# Shaping a minibinder for a peptidase M15A domain protein

The target is the Peptidase M15A C-terminal domain-containing protein from Prokaryotic dsDNA virus sp.

Target sequence: MTVQYKHFLLSEFDSPDLPGSGAKYMNRDFLNMLDLAADICKLQFIIVEGYRTKKQNYRLSGASNNSHLVGRAVVLECKNANKRYKMIAALLESGFTRIGIGRDQKTIYCDNDNLKPDMIWLY

Starting binder: EEYEREIAEIIKEFRAAFAISQELLEAWEKSKSPKERERYERKLEEQERRKAQLIIEILEVLERQEEEEEENQ

Backbone model:
């Protein structure tokens, strides 16, 4: 059976250097939580970044322990204050406790990385 | 670190409000009278306002943190 999500195609999470990587490497619990969040807020999430290969992460100068490398993180587009409020509420309701808010007011980050503390921050 | 603790407490309060809302919804579904349902509906609205205020508080904490960091530069 093909796993289907109500609000996403798995390819939206691909690392740009590895087609199919979203389907192969995105954590299923993470995707279920994100799908629920999208359903709660009734907004279409635009995926800016999902899974990262080590090669892609190195190119972006990313931390060696970032949650994108294990398929447990996403960066979402968010350019509107009303959308930002709704997205934060939905992410919290779906179970996320790690949420980053872009200082440029264009993105929101979230992850369900069990190895890291609960926090909300600006990046 | 002070801001991290403050944020963590707000998250706890948000999740508590969510849990109360779930209990109220169950009670609403089991209620046998319109008066009971109206009472639960008012309490549910109260929790929605609580959750909205907590999101605002998170954003205010982050703004204070940013302002303090700029002053220390």

Nothing here has been assayed: every structure and every change in binding is a model's prediction.

## The patch around target I120

Problem: Does I11->W strengthen the binder's hold on the target?

Solution: No, predicted binding is far weaker. In the binder's first helix, I11 rests against target I120. With tryptophan, the model finds no convincing complex, which suggests the ring is too bulky here.

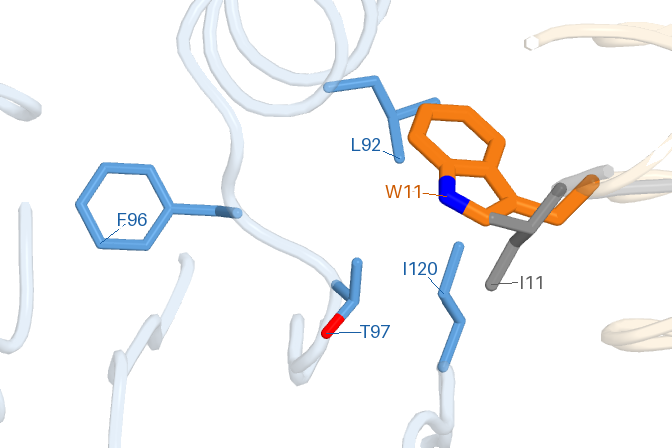
I11->W overlaid on the earlier pose, with the old side chain gray, the new one orange, and target L92, F96, T97 and I120 blue. Only one of the repeated predictions is pictured each time, with dashes for its possible hydrogen bonds; only those that persist from model to model count as bonds in the text.

Problem: If the running best acquires L62->Y, which way does binding move?

Solution: Sharply downward, most likely. L62, in the binder's second helix, nestles against target I120, W121 and L122. The variant has no reliable placement, perhaps because a larger, hydroxyl-tipped ring fits this greasy patch poorly.

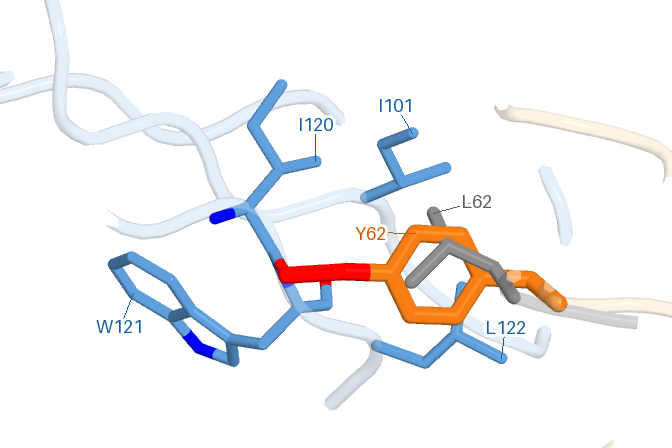
L62->Y beside target I101, I120, W121 and L122.

## The target helix and neighboring strands

Problem: Imagine a binder differing from the running best only by F14->M and F18->L. How does its affinity compare?

Solution: Predicted affinity is comparable, and the pair is not kept. On the first helix, M14 retains target L92 but loses target E93, which L18 still touches. Binder I11 adds contacts with target T97 and D118. Neither aromatic ring seems essential.

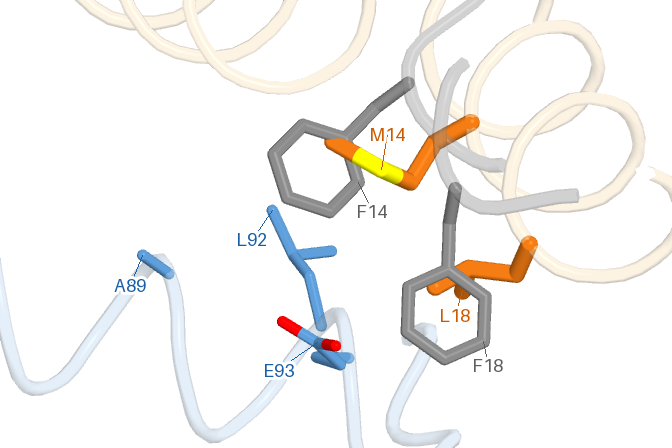
F14->M and F18->L near target A89, L92 and E93.

Problem: Compared with the running best, does the variant with L59->G and L62->A bind better?

Solution: No, computed binding declines steeply. Binder L59 only grazes target I88 and I101, while L62 covers target I120 through L122. Trimming both leaves no dependable complex. Lost nonpolar packing and glycine's tendency to loosen helices could each contribute.

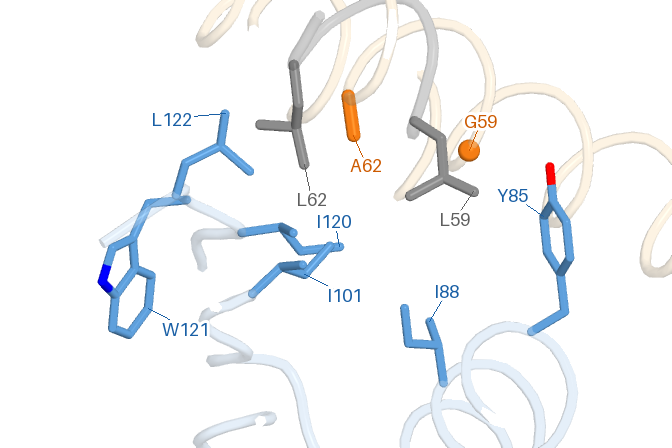
L59->G and L62->A with target Y85, I88, I101 and I120 through L122.

Problem: Do I55->K and L62->F tighten the binder's grip?

Solution: No, the modelled grip is much weaker, with no clear docking position. Binder I55 lies against target Y85 and A89, so lysine may bury a charge, while phenylalanine may crowd leucine's spot beside target W121. Either could be responsible.

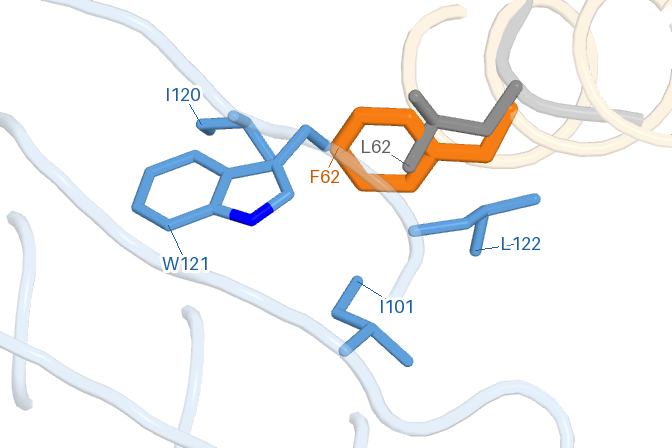
L62->F overlaid on the earlier pose, with target I101, I120, W121 and L122.

Problem: Suppose the running best takes on F14->A. Where does binding go?

Solution: Probably nowhere, so the running best stands. Alanine gives up the ring's contacts with target L92 and E93, and binder K51 loses its salt bridge to E93. Binder F18 now reaches target L92, which may compensate.

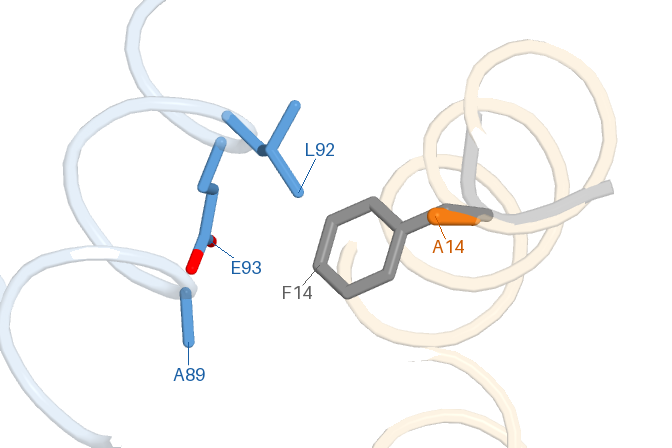
F14->A near target A89, L92 and E93.

Problem: Picture the running best with only K51->A changed. How does affinity compare?

Solution: It is predicted to be far lower. Alanine removes the second helix's salt bridge to target E93, and the model cannot place the binder confidently. The previous variant loses that bridge harmlessly, however, so this contact alone does not explain the drop.

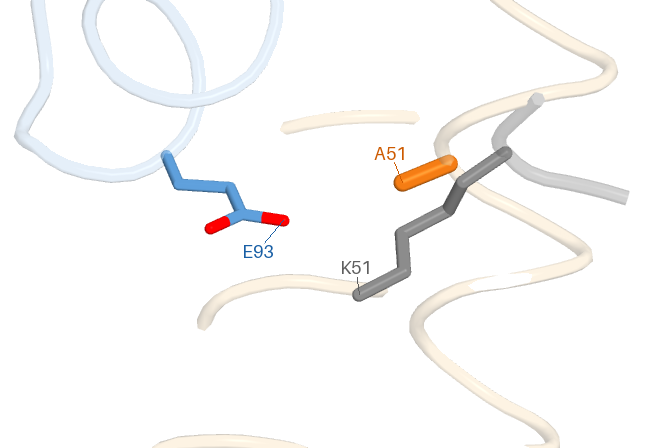
K51->A opposite target E93.

Problem: Against the running best, is binding improved by F14->V and F18->R?

Solution: Yes, predicted binding improves, and both replacements carry forward. V14 touches target L92 but no longer E93. R18 keeps phenylalanine's contact with target E93 and adds a hydrogen bond to its backbone, which a phenyl ring cannot donate. Binder I11 gains target T97 and D118, and binder R15 forms a salt bridge with D118, although binder E66 loses its bridge to target R103. The new polar contacts plausibly help, but neither replacement can take sole credit.

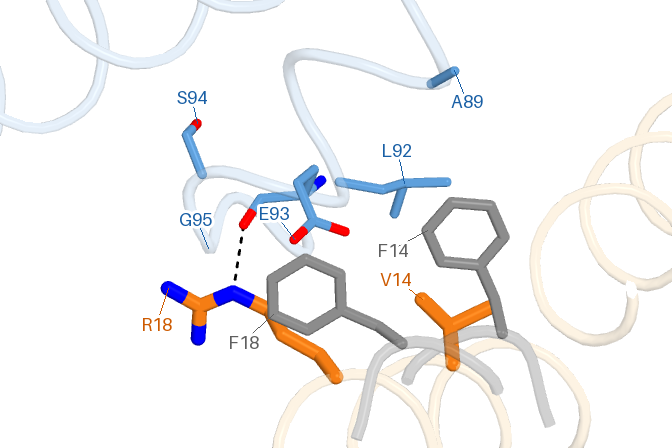
F14->V and F18->R with target A89 and L92 through G95.

Problem: Does I55->V strengthen the hold on the target?

Solution: Yes, modelled binding strengthens, and V55 joins the running best. Isoleucine touches target Y85, A89 and L92 at this stage, and valine keeps the first two. A smaller nonpolar side chain may sit more comfortably against the target helix, though the contacts alone do not show why.

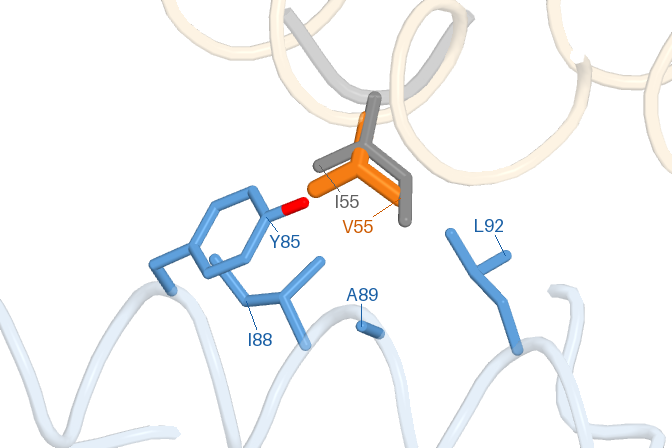
I55->V facing target Y85, I88, A89 and L92.

Problem: If the running best acquires R18->N and V55->Y, which way does binding move?

Solution: Far downward, most likely, and no convincing complex emerges. Asparagine may be too short for arginine's hydrogen bond to the target E93 backbone, while tyrosine may crowd valine's place against target Y85 and A89.

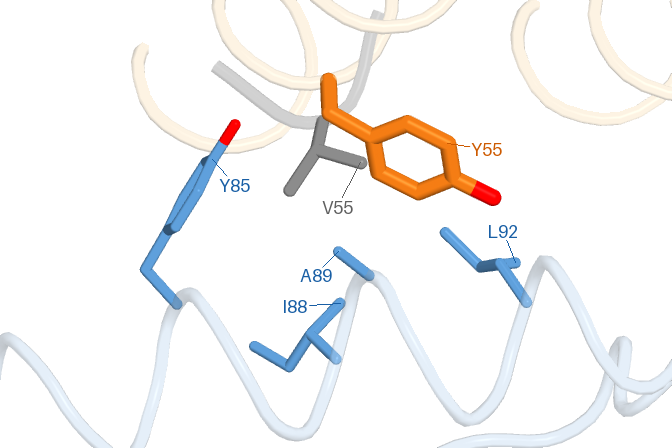
V55->Y overlaid on the earlier pose, with target Y85, I88, A89 and L92.

## The target loops and the Y85 surface

Problem: Imagine I11->H as the only difference from the running best. How does affinity compare?

Solution: Expected affinity is much lower. Binder I11 now sits among target T97, D118, M119 and I120. Histidine leaves the binder's position uncertain, presumably because a flat, polar ring substitutes poorly for a branched hydrocarbon.

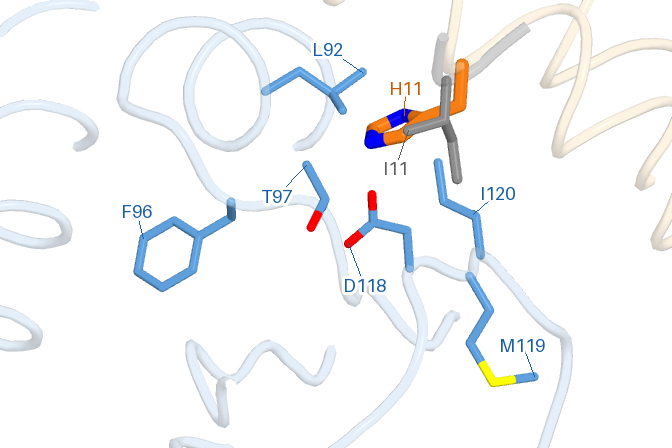
I11->H overlaid on the earlier pose, near target T97, D118, M119 and I120.

Problem: Does the variant with I7->M and V55->Y improve on the running best?

Solution: No, computed binding falls a long way. On the first helix, M7 keeps isoleucine's contact with target I120. Y55 retains target Y85 and A89, adds L92 and hydrogen-bonds to E93. Binder L62 gains target W121, while binder V14 loses target L92. The extra contacts do not explain the decline, but both variants carrying Y55 fare badly, hinting that its bulk is unwelcome.

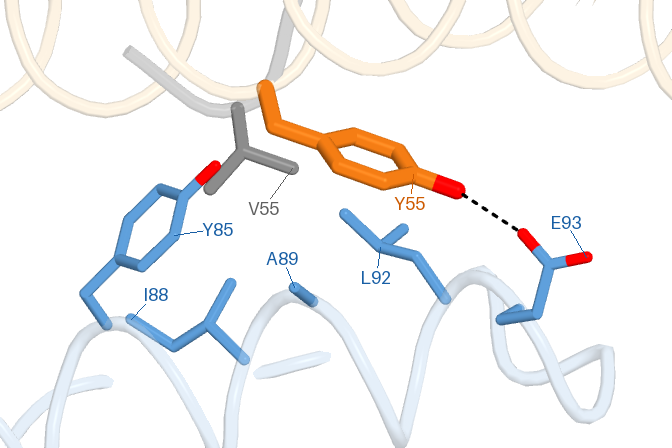
V55->Y with target Y85, I88, A89, L92 and E93.

Problem: Do A52->E and L59->V strengthen binding?

Solution: No, binding is predicted to weaken greatly. On the second helix, A52 skims target Y85 and L59 now leans on it. The variant has no trustworthy placement, possibly because it puts a charge beside that ring while shortening a nonpolar contact.

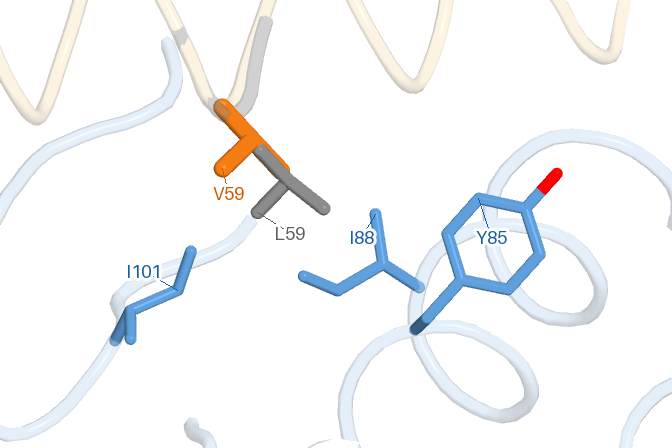
L59->V near target Y85, I88 and I101.

Problem: Suppose the running best gains V14->T and R15->E. Where does binding go?

Solution: Steeply down, the model predicts, with no settled complex. Threonine brings a hydroxyl to valine's contact with target L92. Binder R15 lies on target T97 and pairs with target D118, an acid that glutamate would probably repel.

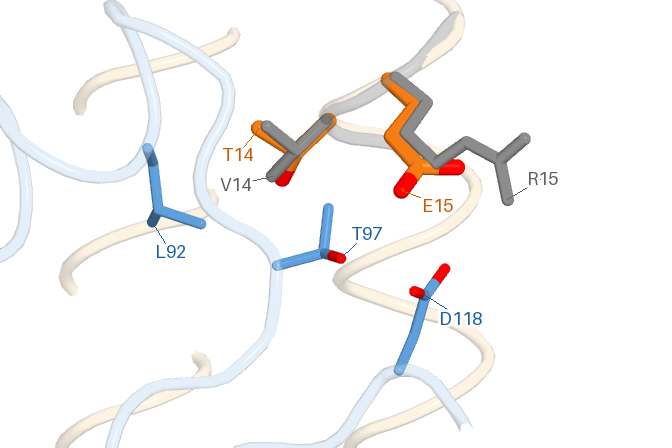
V14->T and R15->E overlaid on the earlier pose, with target L92, T97 and D118.

Problem: Picture a variant differing only by A52->L and Q65->E. How does its affinity compare?

Solution: Modelled affinity is far lower. On the second helix, L52 turns a glancing contact with target Y85 into a firm one, while E65 loses glutamine's light touch on target R103 and L122. Binder V55 and L62 gain target I88 and W121, respectively. These contacts offer no clear reason for the drop.

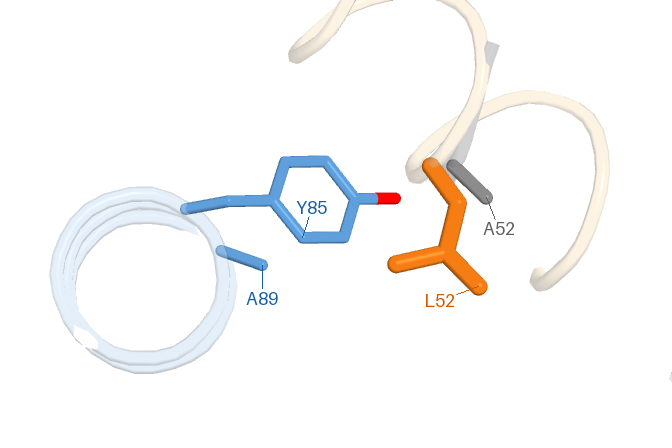
A52->L beside target Y85 and A89.

Problem: Compared with the running best, does R15->E alone improve binding?

Solution: No, predicted binding declines severely. Arginine's contact with target T97 and salt bridge to target D118 give way to an unresolved complex. The charge reversal does damage without V14->T, probably by setting two acids against each other.

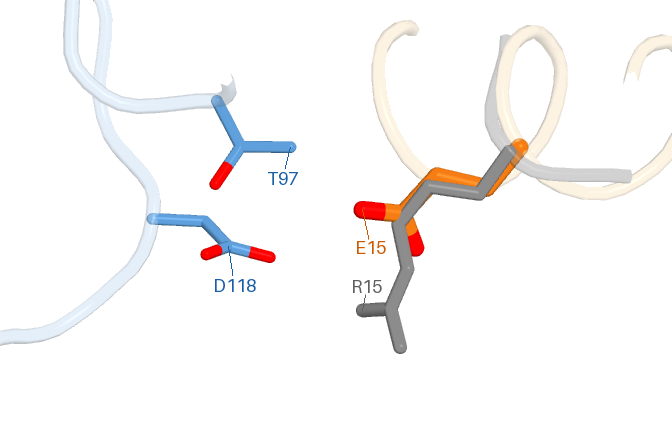
R15->E overlaid on the earlier pose, with target T97 and D118.

## The target R103 edge and the binder's first helix

Problem: Do I11->T and E69->L give the binder a stronger hold?

Solution: No, the computed hold is much weaker, and docking becomes uncertain. Threonine offers less nonpolar surface to target T97 and D118 through I120. Leucine, late in the second helix, cannot make E69's salt bridge with target R103. Either loss could matter.

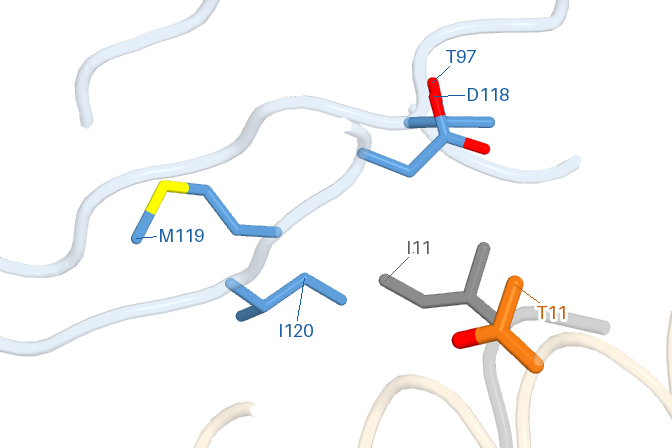
I11->T overlaid on the earlier pose, with target T97, D118, M119 and I120.

Problem: If the running best acquires V14->F and E66->L, which way does binding move?

Solution: Upward, most likely, and both are kept. The restored F14 reaches target E93 as well as L92. On the second helix, E66 only brushes target R103 and L122, whereas L66 settles against both. Fuller packing at either site could explain the gain.

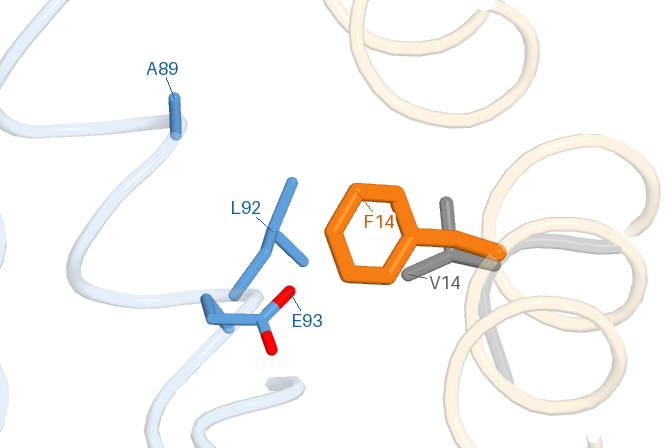
V14->F near target A89, L92 and E93.

Problem: Imagine the running best with just L25->E. How does affinity compare?

Solution: Predicted affinity is roughly unchanged, and the replacement is not kept. Neither side chain at this first-helix position makes a lasting target contact, which probably explains the indifference.

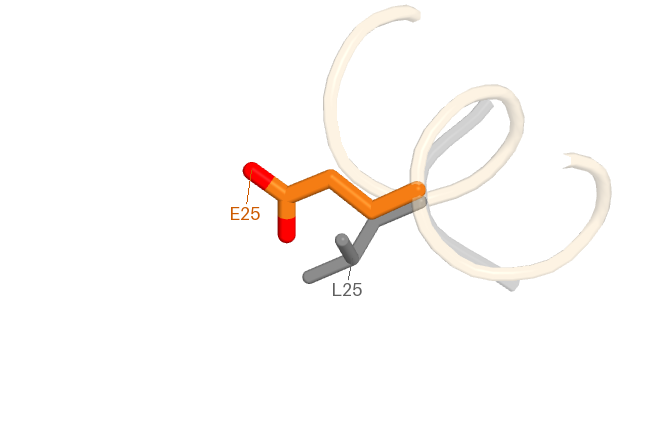
L25->E, with no target residue close enough to be drawn.

## The whole interface

The overall best design carries F18->R, I55->V and E66->L, with position 14 back at phenylalanine. It is predicted to bind far better than the start, through a confidently modelled interface.

Final binder: EEYEREIAEIIKEFRAARAISQELLEAWEKSKSPKERERYERKLEEQERRKAQLVIEILEVLERQLEEEEENQ

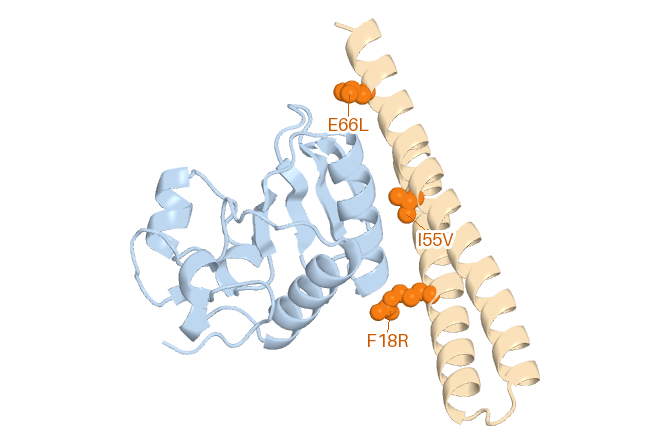
The final complex, with the target pale blue, the binder pale orange and side chains that differ from the start as orange spheres.

The predictions favor a core of moderately sized, nonpolar side chains. Binder I7, I11 and I58 gather on target I120, binder V55 and L59 meet target Y85, and binder L62 and L66 cover target L122. Valine is preferred over isoleucine at position 55. Position 14 is more forgiving, accepting alanine as well as phenylalanine.

Around that core, they favor complementary charges: binder R15 with target D118, binder K51 with target E93, and binder E69 with target R103. Binder R18 adds a hydrogen bond to the target E93 backbone. Single replacements support R15 and K51, while the evidence for R18, L66 and E69 comes only from pairs.

The predictions argue against tryptophan or histidine at binder position 11, tyrosine at 62, glutamate at 15 and alanine at 51. Paired replacements also cast doubt on tyrosine or lysine at 55 and on shrinking 59 and 62. In these models, the target seems to want side chains of fitting size and charge more than it wants extra contacts.